# A minibinder against the Staphylococcus aureus anti-sigma-B factor antagonist

Target sequence: MNLNIETTTQDKFYEVKVGGELDVYTVPELEEVLTPMRQDGTRDIYVNLENVSYMDSTGLGLFVGTLKALNQNDKELYILGVSDRIGRLFEITGLKDLMHVNEGTEVE

Starting binder: MARRRRRRPRSREEVRRLAAEAWAELQRRLARGMSEAEAFGAALEELGLGEDEEDEEAASEFVRFFLRAP

A model of the two together, with the target as the first chain:
């Protein structure tokens, strides 16, 4: 139980700031936050990982599942603030081709 | 034996087979009650995620399988 999660609802997107480590023990906390957002079909989701010190394949699984749900409603997932190390996980799996990783600041 | 083995792309058939095996592993873990995120991560690790560039094509194809599945 070591995640800090801050959420903000904007007109056109949800903003979710995460701090701590993303692994099998902590991912459920973030999933509970993301599930209603990815299911409601109303907004893109921006997840800021700048304060995430570690992420493994379970964390990737959460984001891929979130992307899948968003795509069913023509919404998109943006991942911001990833370190080079965490970004390598997105690159190795080809996820940088499928979602927006470190695309900078975007607003509606 | 191919002289460019370490960077020779896998055939499309081999990539699809590996991705299908990862998909089957995902399904088995879900059937045992594992969460989707955990099952996805475990399936990727069975493909050798992160240590060899050789599995990048299979991992990418597995991800595309997952995104297209109902």
């Amino acid at each position: 139980m070591n995640l800090n999660i801050e959420t903000t609802t904007q007109d056109k997107f949800y903003e979710v700031k995460v701090g701590g480590e993303l692994d099998v023990y902590t991912v459920p906390e973030l999933e509970e936050v993301l599930t209603p957002m990815r299911q409601d079909g109303t907004r893109d989701i921006y997840v800021n990982l700048e304060n995430v010190s570690y992420m493994d394949s379970t964390g990737l699984g959460l984001f891929v599942g979130t992307l899948k749900a968003l795509n069913q409603n023509d919404k998109e997932l943006y991942i911001l603030g990833v370190s080079d190390r965490i970004g390598r996980l997105f690159e190795i799996t080809g996820l940088k081709d499928l979602m927006h990783v470190n695309e900078g600041t975007e607003v509606e | 034996m191919a002289r460019r083995r370490r960077r020779r792309p896998r055939s499309r058939e081999e990539v699809r087979r590996l991705a299908a095996e990862a998909w089957a592993e995902l399904q088995r873990r879900l059937a045992r009650g594992m969460s989707e995120a955990e099952a996805f991560g475990a399936a990727l690790e069975e493909l050798g995620l992160g240590e060899d560039e050789e599995d990048e094509e299979a991992a990418s194809e597995f991800v595309r399988f997952f995104l297209r599945a109902p």

The site on the anti-sigma-B factor antagonist was mostly helical and hydrophobic, with polar residues at its edges. Binder helix 2 lay against target Val24, Ser57, Gly61, Leu62 and Val64. The following loop and helix 3 met target Arg88, Ile92 and Leu95, and the binder's tail reached target Lys68. All structures and binding effects here were computed, not measured.

## Helix 3 and the flanking loops

In round 1, E54N, V63T and A69N scored level with the starting design, which remained the current lead. Binder Thr63, similar in shape to valine, kept the contact with target Leu95 and added Val64. Binder residue 69 still hydrogen-bonded to target Lys68 through its backbone, and position 54 made no lasting contact.

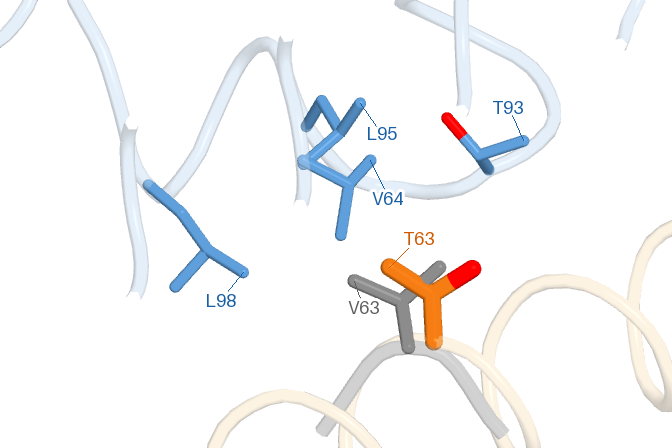
V63T, with the old side chain in gray, the new one in orange, and target Val64, Thr93, Leu95 and Leu98 in blue. In every panel, a dashed line is a polar contact in that particular model; some don't hold up in repeat predictions, and the text doesn't count them.

Round 2 combined A43V, E56N and S60R, and the design was predicted to bind better, becoming the current lead. In helix 3, Ser60 had only grazed target Thr93 and Gly94. The longer arginine lay along target Ile92, Thr93 and Gly94 and hydrogen-bonded to the Ile92 backbone. Binder Asn56 kept its predecessor's contact with target Ile92, while Val43 stayed off the interface. Arg60 was the likeliest contributor, though it was not tested alone.

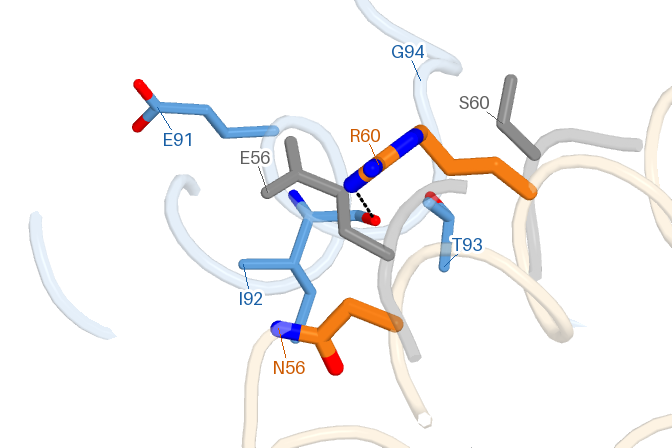
S60R and E56N beside target Glu91, Ile92, Thr93 and Gly94.

Round 3, with S11T, A20R and A69P, scored slightly below the current lead. Binder positions 11 and 20 made no steady contact before or after. In the tail, Pro69 lost the backbone hydrogen bond to target Lys68, perhaps because its ring restricted the chain's shape.

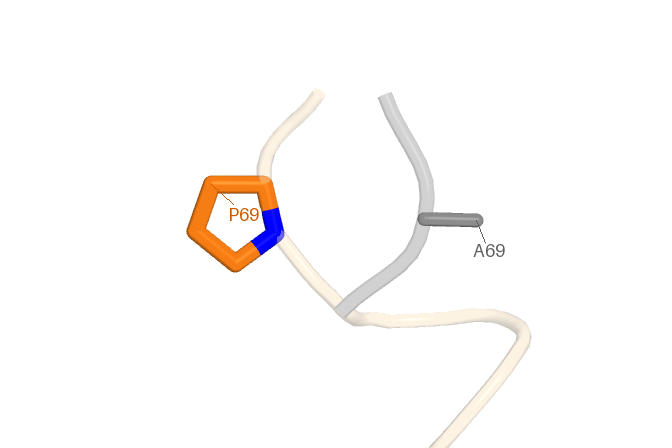
A69P, with the old binder laid onto the new pose and no target residue near enough to draw.

L49V, R60Y and L67Y slightly underperformed in silico in round 4. The shorter Val49 in the binder's loop kept target Thr93 but lost Ile92. Tyr60 hydrogen-bonded to target Asp97 instead of the Ile92 backbone. Binder Tyr67 left target Val64 and Lys68, gaining Leu98 and a hydrogen bond to Asn71. The new polar contacts apparently fell just short of replacing what was lost.

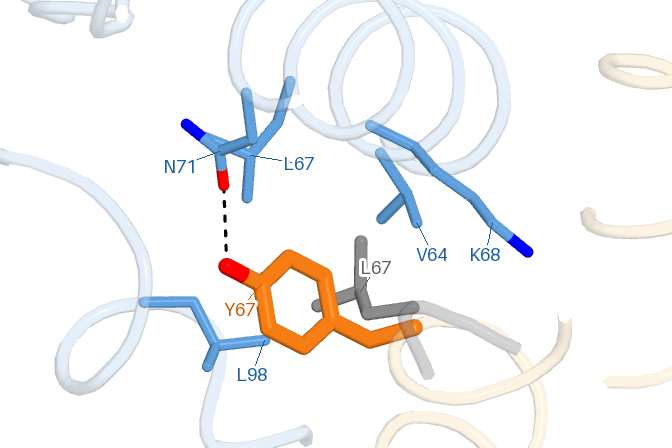
Binder L67Y among target Val64, Leu67, Lys68, Asn71 and Leu98.

Round 5 introduced A37H, G50F and V63L and was predicted to bind far more weakly. Each larger side chain touched more: His37 added target Val27, Thr58 and a hydrogen bond to Glu31; Phe50 reached target Asp56, Ser57 and Leu89; and Leu63 added target Val64 and Thr93. However, binder Arg60 lost target Gly94 and its bond to the Ile92 backbone. The added bulk may have shifted how the helices sat.

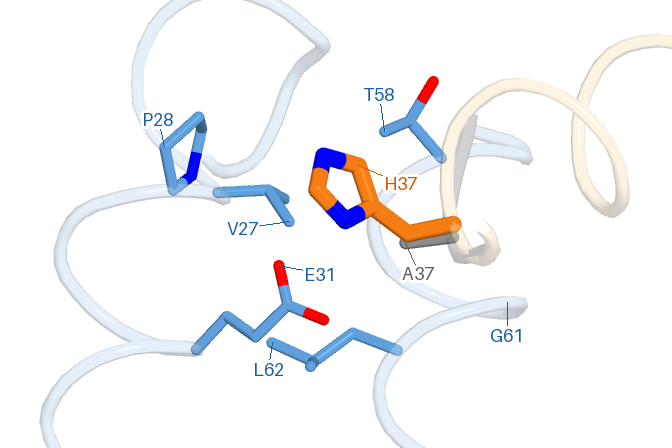
A37H near target Val27, Glu31, Thr58 and Leu62.

## The tail at target Lys68

In round 6, the combination of N56Y, A58E and A69S was computed to be strongly unfavorable. Binder Tyr56 only brushed target Ile92, where asparagine had rested against it, and Arg60 again lost its bond to that residue's backbone. Ser69 still hydrogen-bonded to target Lys68, and binder position 58 stayed out of contact. The disturbance around target Ile92 seemed a likelier cause than the tail.

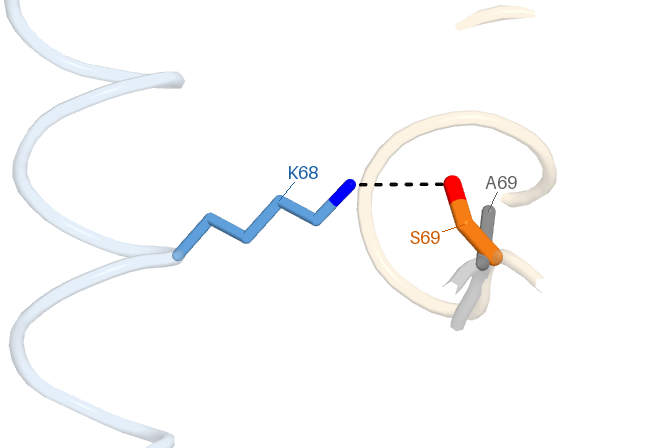
A69S beside target Lys68.

Round 7 tested A69W alone, and it was predicted to bind worse. The backbone bond to target Lys68 survived. Binder Arg64 gained a salt bridge to target Asp97 and helix 3 met target Leu98, while binder Phe66 lost target Gly65. Tryptophan was unfavorable here, but these contacts did not clearly show why.

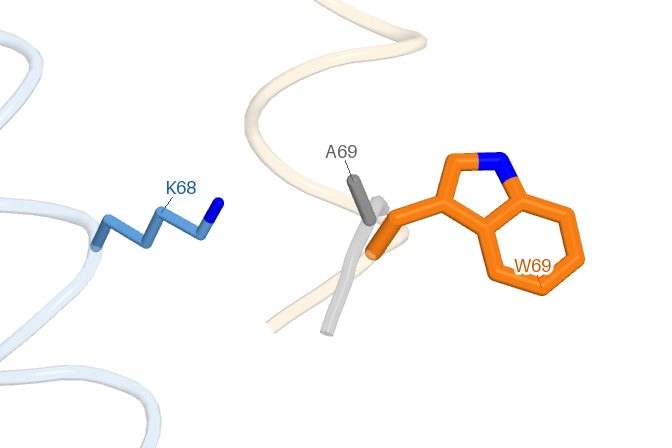
A69W beside target Lys68.

## Helix 1 and the margins of the interface

A24E, L26Y and Q27R left predicted binding essentially unchanged in round 8 and were not kept. All three lay in binder helix 1, where neither the old nor the new side chains engaged the target.

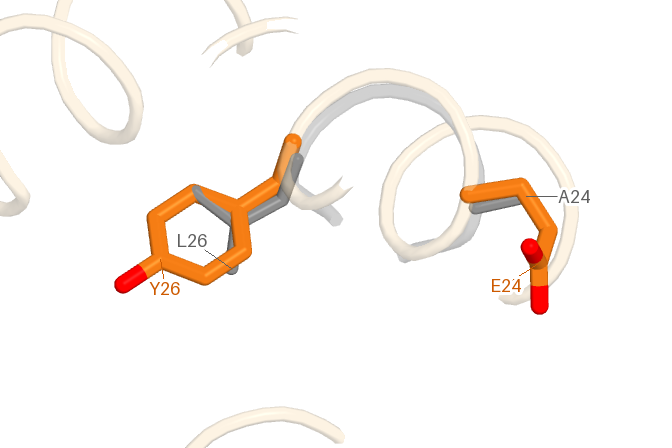
A24E and L26Y, with no target residue close enough to show.

In round 9, E61A outperformed the current lead in silico and was carried forward. Neither glutamate nor alanine at this helix 3 position touched the target steadily, so contacts did not explain the gain. Alanine favors helices and may have steadied the segment carrying binder Arg60.

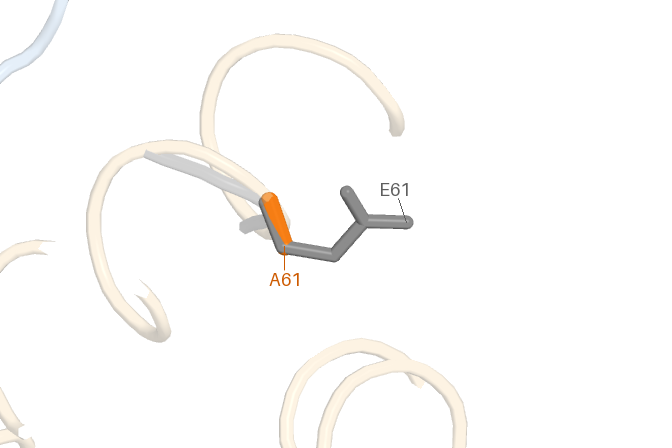
E61A, with no target residue within drawing range.

Round 10 brought W23F, E38R and N56D, which scored about the same as the current lead and were set aside. Binder Arg38 leaned on target Val24 as glutamate had, suggesting that this contact used the side chain's carbon stem more than its charge. Phe23 lost a faint touch on target Lys68, and Asp56 skimmed target Ile92, as Asn56 did by then.

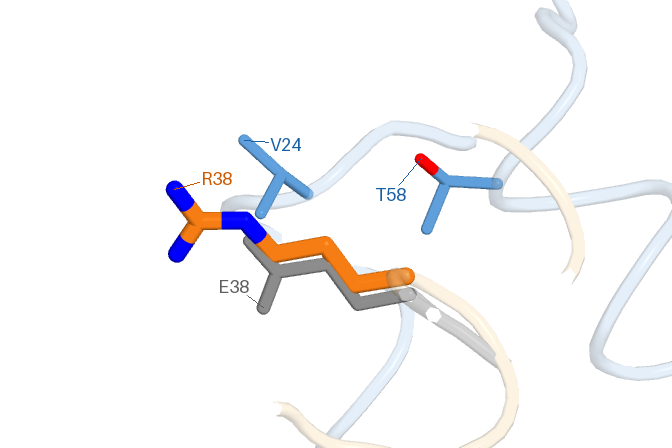
E38R near target Val24 and Thr58.

With M1L, L18V and L30R, round 11 was predicted to bind more tightly and became the current lead. These positions, at the binder's N terminus and in helix 1, had no steady target contact in either form. An effect on the binder's own fold or charge was possible, but no single change could be credited.

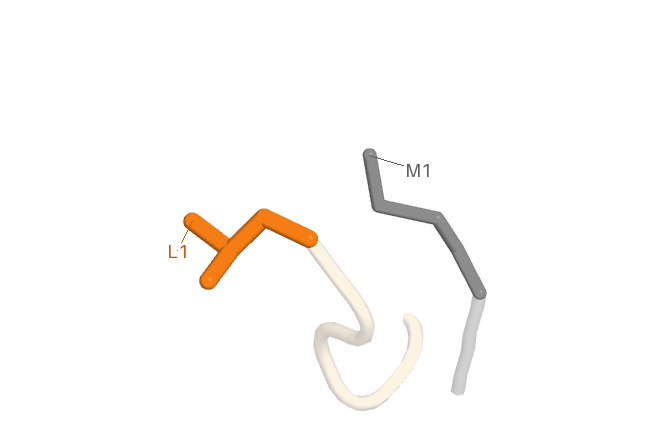
M1L, with the old binder overlaid on the new pose and no target residue near enough to draw.

## Around target Ile92 and Leu95

V63H, alone in round 12, scored far below the current lead. Binder Val63 had sat against target Leu95. Histidine kept that contact and added target Leu98 and a hydrogen bond to the Thr93 backbone. Meanwhile, binder Leu49 lost target Ile92, and Arg60 lost its bond to the same residue. A larger, polar ring probably fitted this hydrophobic spot poorly, whereas the valine-sized threonine had been tolerated in round 1.

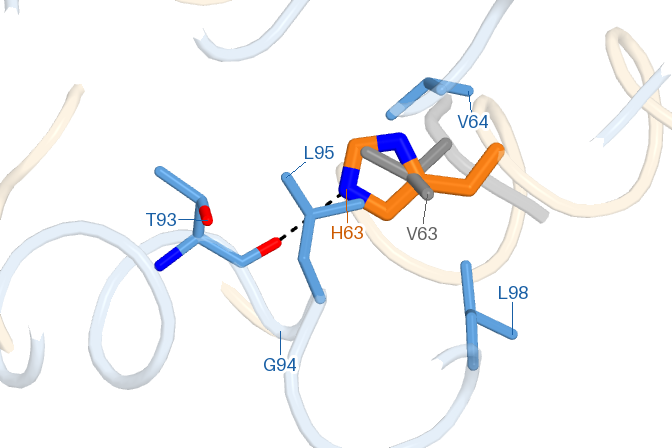
V63H among target Val64, Thr93, Gly94, Leu95 and Leu98.

Round 13 made V43T, L49V and N56E, and the design was predicted to bind much worse. Binder Glu56 formed a salt bridge with target Arg88, but Val49 lost target Thr93, and Arg60's hydrogen bond moved from the backbone of target Ile92 to that of Glu91. Binder Thr43 remained off the interface. As in round 4, valine seemed too short to span both of leucine's partners.

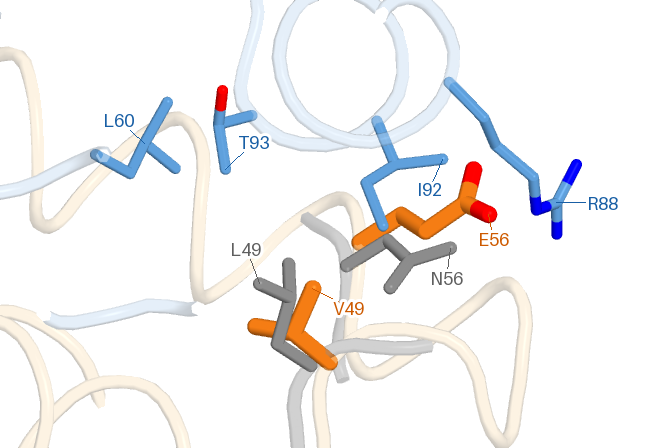
L49V and N56E near target Leu60, Arg88, Ile92 and Thr93.

N56D, F65Y and A69N were computed to be roughly neutral in round 14, so the current lead stood. Binder Asp56 settled against target Ile92, and Tyr65, like phenylalanine, made no steady contact. Asn69 preserved its backbone bond to target Lys68, although binder Pro70 lost its own.

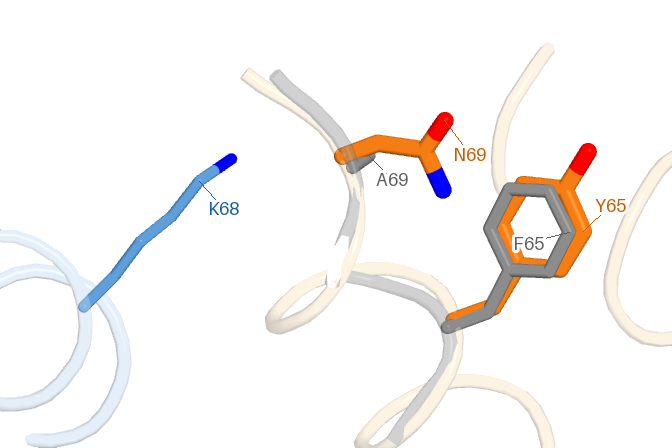
A69N and F65Y with target Lys68.

## Helix 2 at target Ser57

Round 15, comprising G41Q, G50L and R64W, underperformed by a wide margin in silico. Binder Gly41 had hydrogen-bonded through its backbone to target Ser57. Glutamine bonded to target Ser57 and Thr58, but binder Glu45 lost its bond to Ser57, Leu44 lost its contact there, and Ala37 left target Leu62. A side chain at position 41 plausibly pushed helix 2 away. Binder Leu50 only grazed target Leu89 and Ile92, and Trp64 touched target Leu98 less than arginine had.

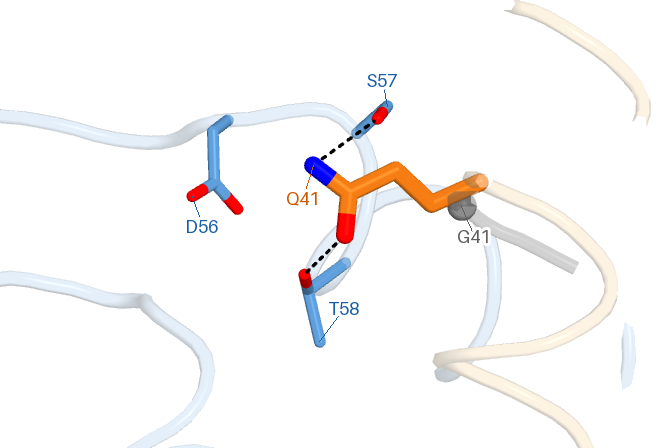
G41Q beside target Asp56, Ser57 and Thr58.

In round 16, A37N, L49V and R60T gave a design predicted to bind more weakly. Binder Asn37 added target Val27 and a hydrogen bond to Glu31, yet binder Gly41 and Glu45 both lost their bonds to target Ser57. Val49 lost target Ile92. Thr60 hydrogen-bonded to the backbone of target Ile92, Thr93 and Gly94, so holding that segment was apparently not sufficient.

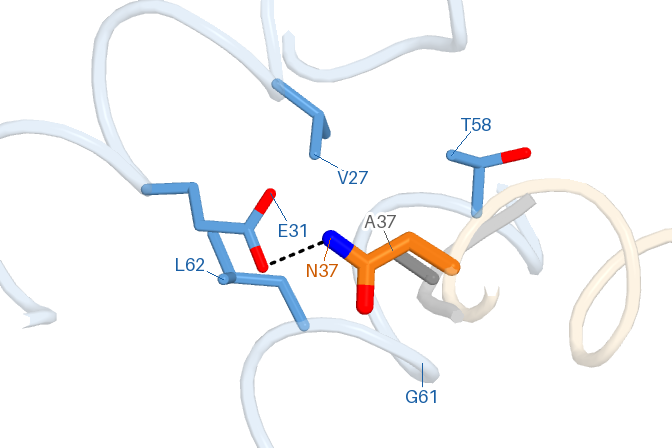
A37N near target Val27, Glu31, Thr58 and Leu62.

## The whole interface

The best design came from round 11 and was predicted to bind far better than the start. It carried M1L, L18V, L30R, A43V, E56N, S60R and E61A.

Final binder: LARRRRRRPRSREEVRRVAAEAWAELQRRRARGMSEAEAFGAVLEELGLGEDEEDNEAARAFVRFFLRAP

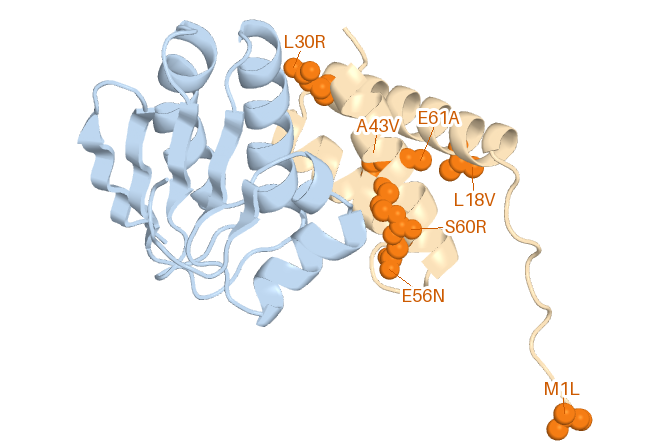
The final complex, with the target in pale blue, the binder in pale orange and side chains that differ from the start as orange spheres.

The predictions favored a close-lying helix 2, with small Ala37 and Gly41, aromatic Phe40 over target Gly61 and Val64, and Glu45 hydrogen-bonded to target Ser57. They also favored Leu49 spanning target Ile92 and Thr93, Arg60 donating a hydrogen bond to the target Ile92 backbone, and compact Val63 against target Leu95. The binder's hydrophobic Phe66 and Leu67 covered target Val64 and Lys68, while the tail held that lysine through its backbone. Changes outside the interface helped too, most clearly alanine at position 61.

The predictions disfavored histidine at binder position 63 and tryptophan at 69, each tested alone. They also disfavored every combination that enlarged positions 37, 41 or 50, or shortened Leu49. Extra contacts did not improve predicted binding when they came at the cost of the existing hydrogen bonds to target Ser57 or Ile92.